The target is the archaeal small ribosomal subunit protein eS24.

Target sequence: MEIEVVSERNNPLLRRVELRIRVEHKGKKTPTRDEVREAIAKIKKVQKDRVIVDYLHSEFGWGVSRGYVKIYDTKKDALEIEEEHILIRNGLIEKKEG

Starting binder sequence: NHSNYMSEEEIEIAEDLLIALEAARRKGKLILKRISRTVDMLAKKLKRPSRKMRKLQRLFRKARKEEKKGPVSPRKVYNKVKRIKNQ

All structures and outcomes described here are computed predictions, and none has been measured.

## Variant 1: D16E/R26Q

In the binder's first helix, D16 forms a salt bridge with target R9, hydrogen-bonds to N11 and rests against L13 and L14. Binder R26 hydrogen-bonds to the backbone of target I81 and lies against E83.

Predicted affinity is far lower, and the binder cannot be placed reliably. Glutamate keeps the charge but adds a carbon, which may spoil a close polar fit, although losing the arginine could also be responsible.

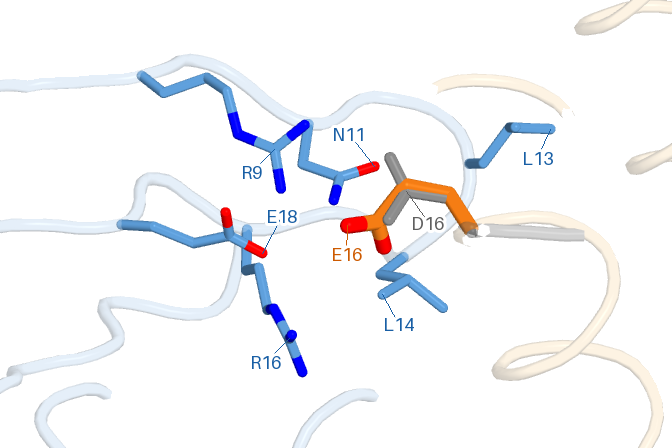
D16E, laid onto the earlier design's pose, with the old side chain gray, the new one orange and target residues including R9, N11, L13 and L14 blue. Only one of the repeated predictions is pictured each time, with dashes for its possible hydrogen bonds; the text follows the consensus of the predictions, so the two can differ.

## Variant 2: D16I/L17N

Binder D16, the partner of target R9 and N11, becomes hydrophobic, while its neighbor L17, which touches target L13, becomes polar.

The pair gives much lower predicted affinity and no trustworthy binding arrangement. Either mutation could explain this: the isoleucine side chain cannot make aspartate's polar bonds, and asparagine is a poor cover for a leucine.

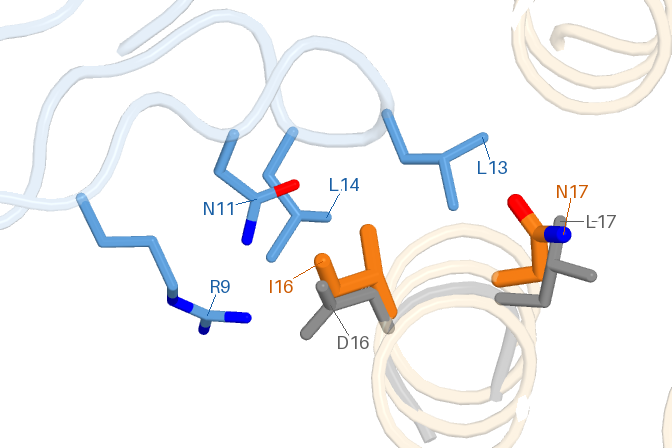
D16I/L17N, overlaid on the earlier pose, with target R9, N11, L13 and L14.

## Variant 3: R26L/R34K

Binder R26 contacts target I81 and E83. R34, in the binder's second helix, lies against target R15 despite their shared positive charge.

Predicted affinity falls sharply. L26 makes no lasting contact, and K34 stays near the charge of target R15 without nestling against it. Both positions seem to give up useful contacts while a possible repulsion remains.

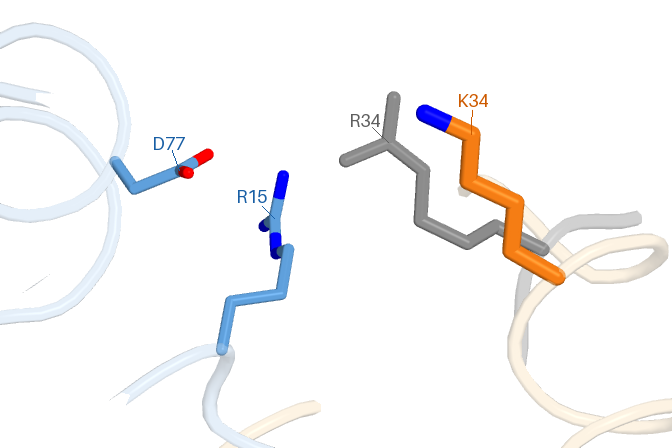
R34K with target R15 and D77.

## Variant 4: A20L/L32I

A20, in the binder's first helix, only grazes target L13 and L14. L32, in its second helix, has no consistent contact with the target.

Predicted affinity is higher, and both mutations are carried forward in the best design so far. L20 now sits against both target leucines, while I32 still has no steady partner. Burying more hydrophobic surface at position 20 is the likely gain, though neither mutation is tested alone.

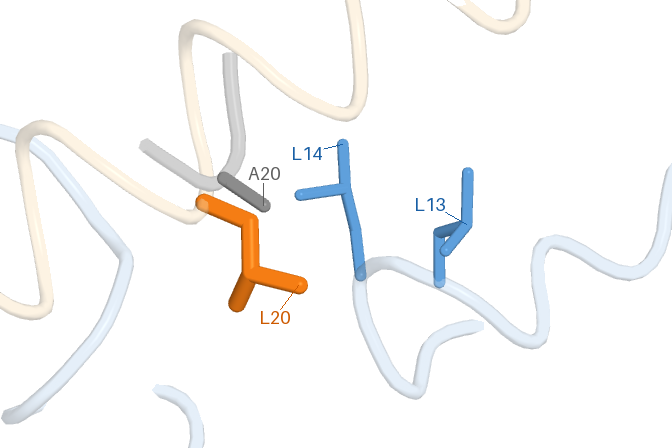
A20L with target L13 and L14.

## Variant 5: L17H/A23I

Both mutations fall in the binder's first helix, where L17 touches target L13 and A23 touches target I81.

Compared with the best design so far, predicted affinity is far lower. The binder's placement is too uncertain to assign contacts. Histidine may be too polar for target L13, or branched isoleucine too bulky for the space that alanine occupies.

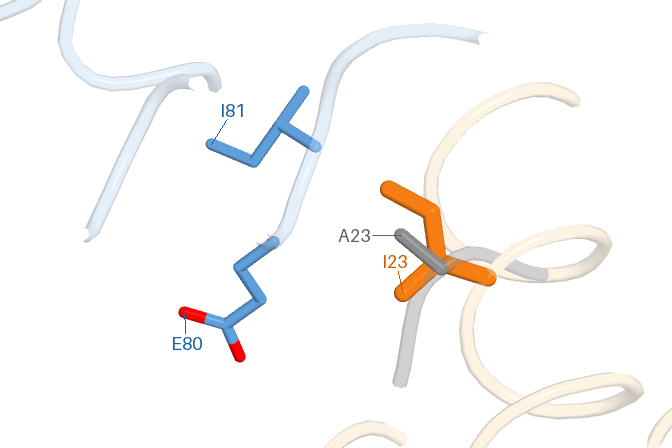
A23I with target E80 and I81.

## Variant 6: E12L/I19E

This variant moves a negative charge along the binder's first helix. E12 forms a salt bridge with target R9, and I19 rests on target L14.

The result is higher predicted affinity, so both mutations join the best design so far. L12 only brushes target R9, but E19 keeps the contact with L14 and adds a salt bridge to target R16. Elsewhere, binder R26 settles against target E83, and binder D16 comes near the like charge of target E18. Glutamate plausibly suits position 19 because its carbon stem covers the leucine while its tip reaches the arginine, though E12L may also contribute.

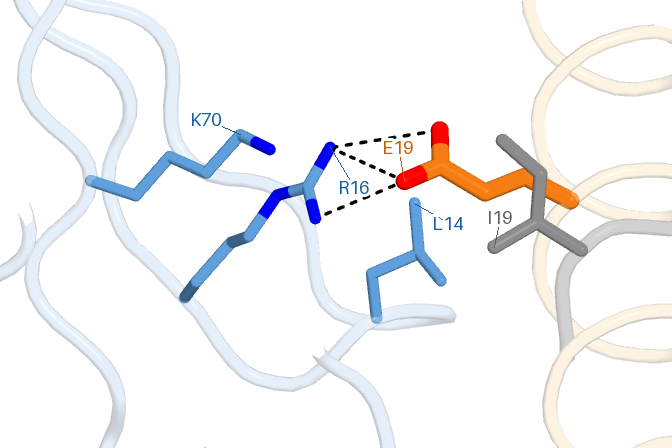
I19E with target L14, R16 and K70.

## Variant 7: E19D/R34N

Binder E19, which touches target L14 and pairs with R16, is shortened by one carbon. Binder R34, lying along target R15, becomes a small neutral residue.

Predicted affinity is much lower. D19 loses the salt bridge and hardly reaches target L14, and N34 has no stable contact. Negative charge alone seems insufficient at position 19, and any relief of repulsion at position 34 fails to make up for the losses.

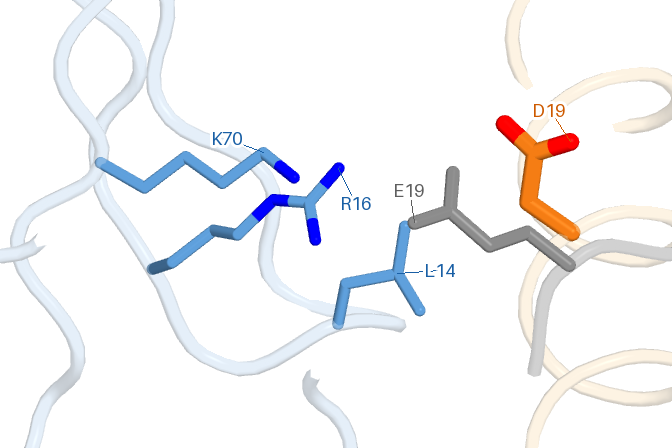
E19D with target L14, R16 and K70.

## Variant 8: E19I/R34F

Binder E19, the partner of target L14 and R16, returns to isoleucine. An aromatic ring replaces binder R34 beside target R15.

This combination has lower predicted affinity. I19 still touches target L14 and F34 lies against R15, but the salt bridge to R16 is gone. Binder R26 also leaves target E83, and binder D16 is no longer near target E18. The result fits a useful salt bridge at position 19, although R34F may share the cost.

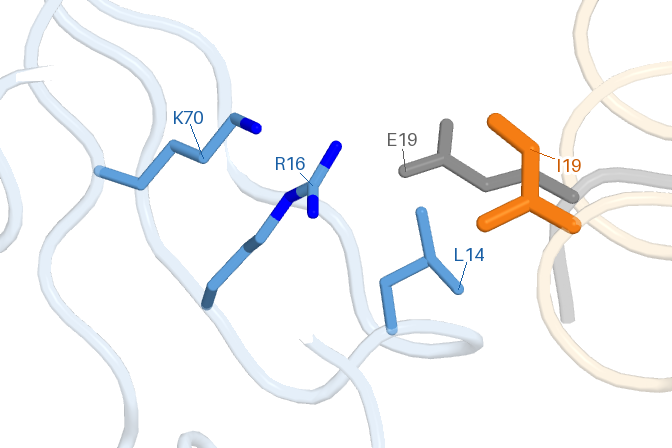
E19I with target L14, R16 and K70.

## Variant 9: L20M/K27T

Binder L20 covers target L13 and L14, and K27, farther along the same helix, leans on target E80.

Predicted affinity comes out lower. M20 and T27 touch the same target residues as before, so the contacts do not explain the drop. Methionine's greater flexibility, or the loss of a positive charge near an acidic stretch of the target, might matter.

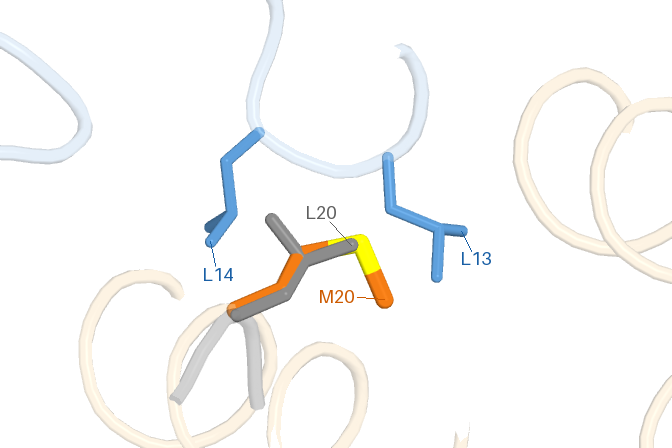
L20M with target L13 and L14.

## Variant 10: K29Y/T38Y

K29, in a binder loop, makes only glancing contact with target E80. T38, in the binder's second helix, fits against target P12 and L13.

With the two tyrosines, predicted affinity is far lower. Y29 has no steady partner. Y38 still touches target P12 and L13, but binder D16 and L42 lose their contact with L13, and binder M41 loses P12. The large ring at position 38 probably props the surfaces apart at its neighbors' expense.

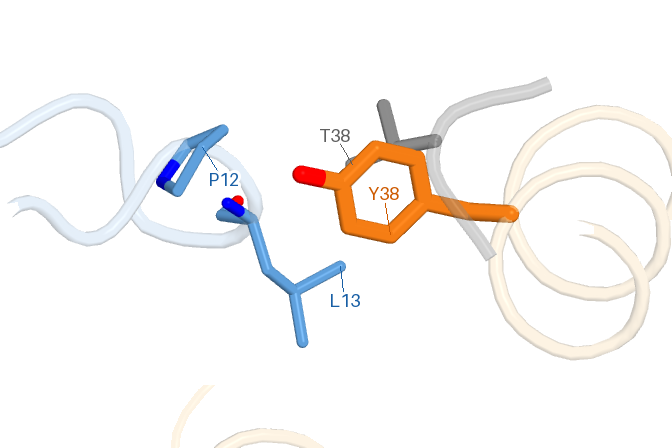
T38Y with target P12 and L13.

## Variant 11: L12I/R26K

Binder L12 skims target R9. Binder R26 donates a hydrogen bond to the backbone of target I81 and rests against E83.

Predicted affinity is essentially unchanged, and the mutations are not kept. I12 remains peripheral, while K26 loses the hydrogen bond and only grazes target E83. Binder K27 gains a hydrogen bond to the backbone of target E82, and binder D16 is no longer close to target E18. Arginine's own bond thus appears dispensable here, perhaps because the positive charge remains and K27 compensates.

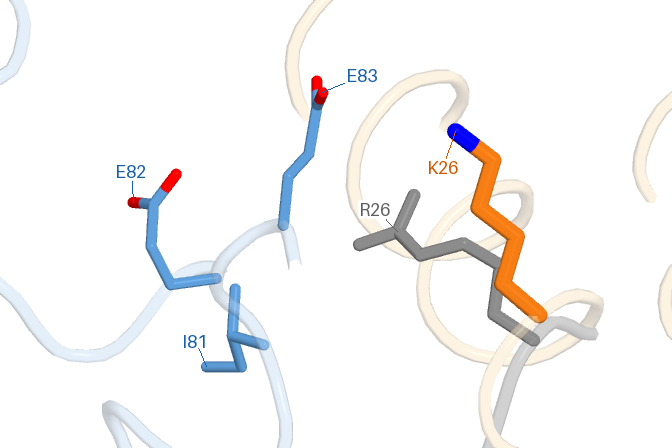
R26K with target I81, E82 and E83.

## Variant 12: L20F/R26T

Phenylalanine replaces binder L20 over target L13 and L14, and threonine replaces binder R26 beside target I81 and E83.

A large drop in predicted affinity follows. F20 touches only target L14, and T26 makes no persistent contact. The flat ring may fit the leucine pair poorly, and threonine lacks the reach and charge that arginine and lysine share.

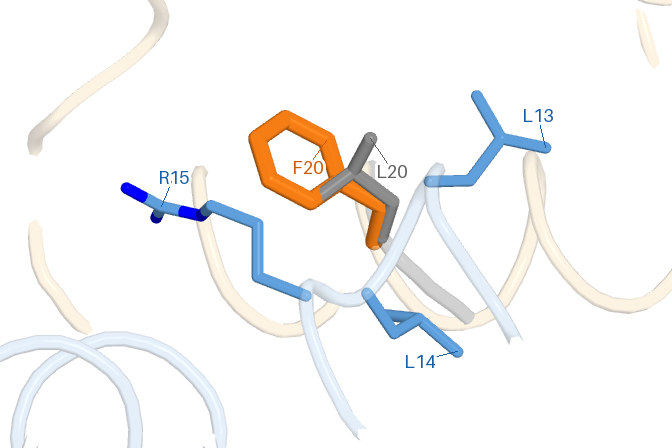
L20F with target L13, L14 and R15.

## Variant 13: L17F/R34F

Binder L17 rests on target L13, and binder R34 on target R15. Both become phenylalanine.

Predicted affinity is far lower. F17 still touches target L13, but F34 finds no steady contact. Binder T38 loses target P12, and binder E19 comes near the negative charge of target E82. These scattered changes suggest that the binder shifts to accommodate a larger side chain.

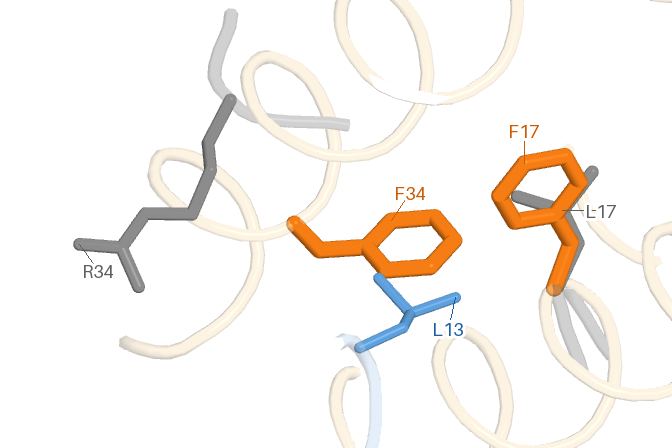
L17F/R34F with target L13, the old binder laid onto the new pose.

## Variant 14: L17F/M41V

Binder L17, next to target L13, again becomes phenylalanine. The accompanying mutation shortens M41, which reaches from the binder's second helix to target P12.

Here too, predicted affinity is much lower. F17 keeps its contact, while V41 has no lasting one. Once more binder T38 loses target P12 and binder E19 approaches target E82. Seeing the same rearrangement twice points to the shared L17F, although the other mutations may add to the cost.

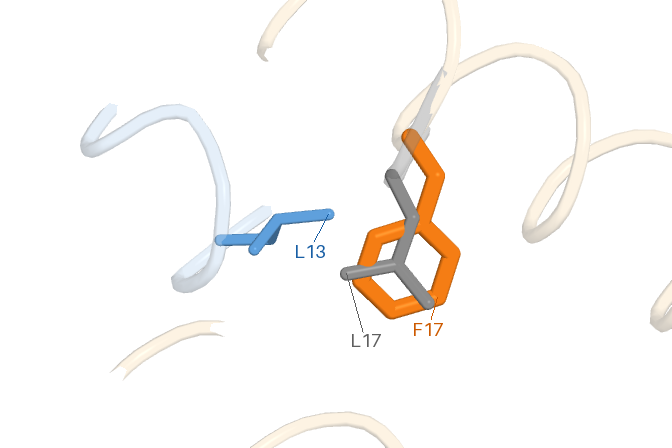
L17F with target L13.

## Variant 15: M41I/L42N

These neighbors in the binder's second helix meet a target loop, with M41 on P12 and L42 on L13.

Predicted affinity drops steeply. Neither new residue holds a contact, and binder T38 also loses target P12. Isoleucine is shorter than methionine and asparagine is polar, so together they probably loosen this helix's hydrophobic grip on the loop.

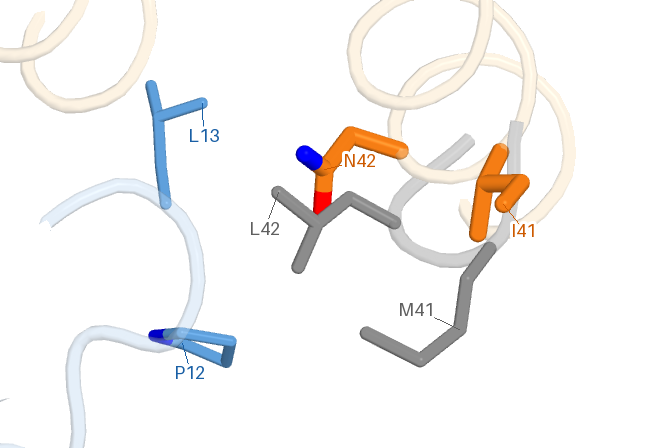
M41I/L42N with target P12 and L13.

## Variant 16: D16K/R34H

Binder D16 bonds with target R9 and N11, touches L13 and L14, and sits near the negative E18. Its charge is reversed, and histidine replaces binder R34 beside target R15.

The variant has far lower predicted affinity, and no dependable model of the complex emerges. Lysine might be attracted to target E18, but it would also face the positive R9. Disrupting the polar network at position 16 is a likely cause, with R34H possibly adding to it.

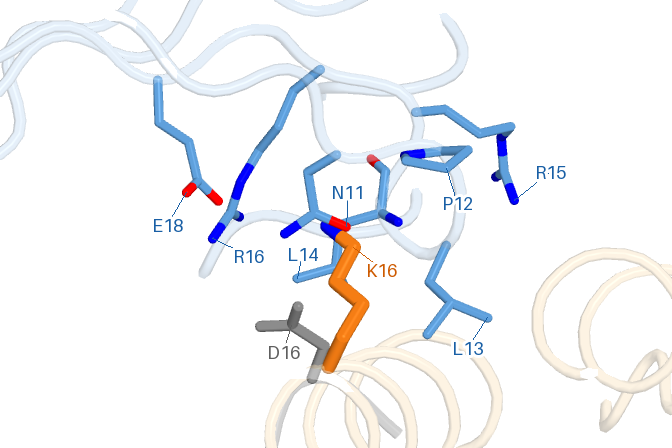
D16K, placed on the earlier pose, with target residues including N11, L13, L14 and E18.

## What the target wants from a binder

The best design overall is variant 6, which carries E12L/I19E/A20L/L32I. Its predicted affinity is far higher than that of the starting design, and its interface is modelled with confidence.

Final binder sequence: NHSNYMSEEEILIAEDLLELLEAARRKGKLIIKRISRTVDMLAKKLKRPSRKMRKLQRLFRKARKEEKKGPVSPRKVYNKVKRIKNQ

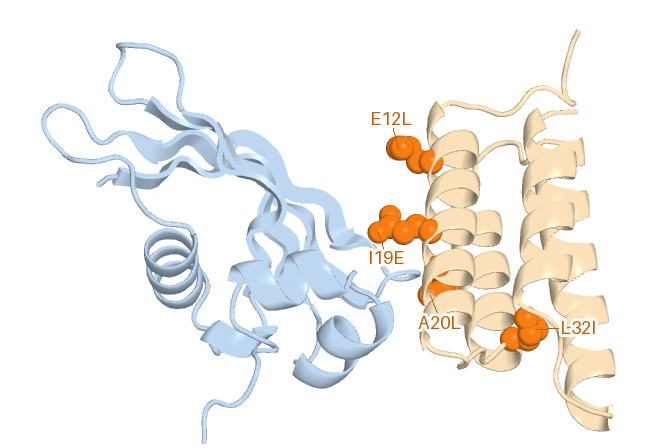
The whole final complex, with the target pale blue, the binder pale orange and side chains that differ from the start as orange spheres.

The predictions favor a snug, largely hydrophobic surround for the target loop of P12, L13 and L14. The binder supplies it with L17 and L20 from its first helix and T38, M41 and L42 from its second, while the small A23 meets target I81.

Around that core, they favor charged side chains of suitable length. These are aspartate at binder position 16 for target R9 and N11, glutamate at 19 for target R16, and arginine or lysine at 26 near target E83, with K27 alongside target E80. Binder R34 also appears worth keeping despite its like-charged neighbor, since every variant that replaces it has lower predicted affinity.

The predictions argue against replacing binder D16, shortening E19 or M41, putting aromatic rings at 17, 20 or 38, making 17 or 42 polar, or removing the charge at 26. Because the mutations all come in pairs, these preferences are inferences, firmest where several variants agree.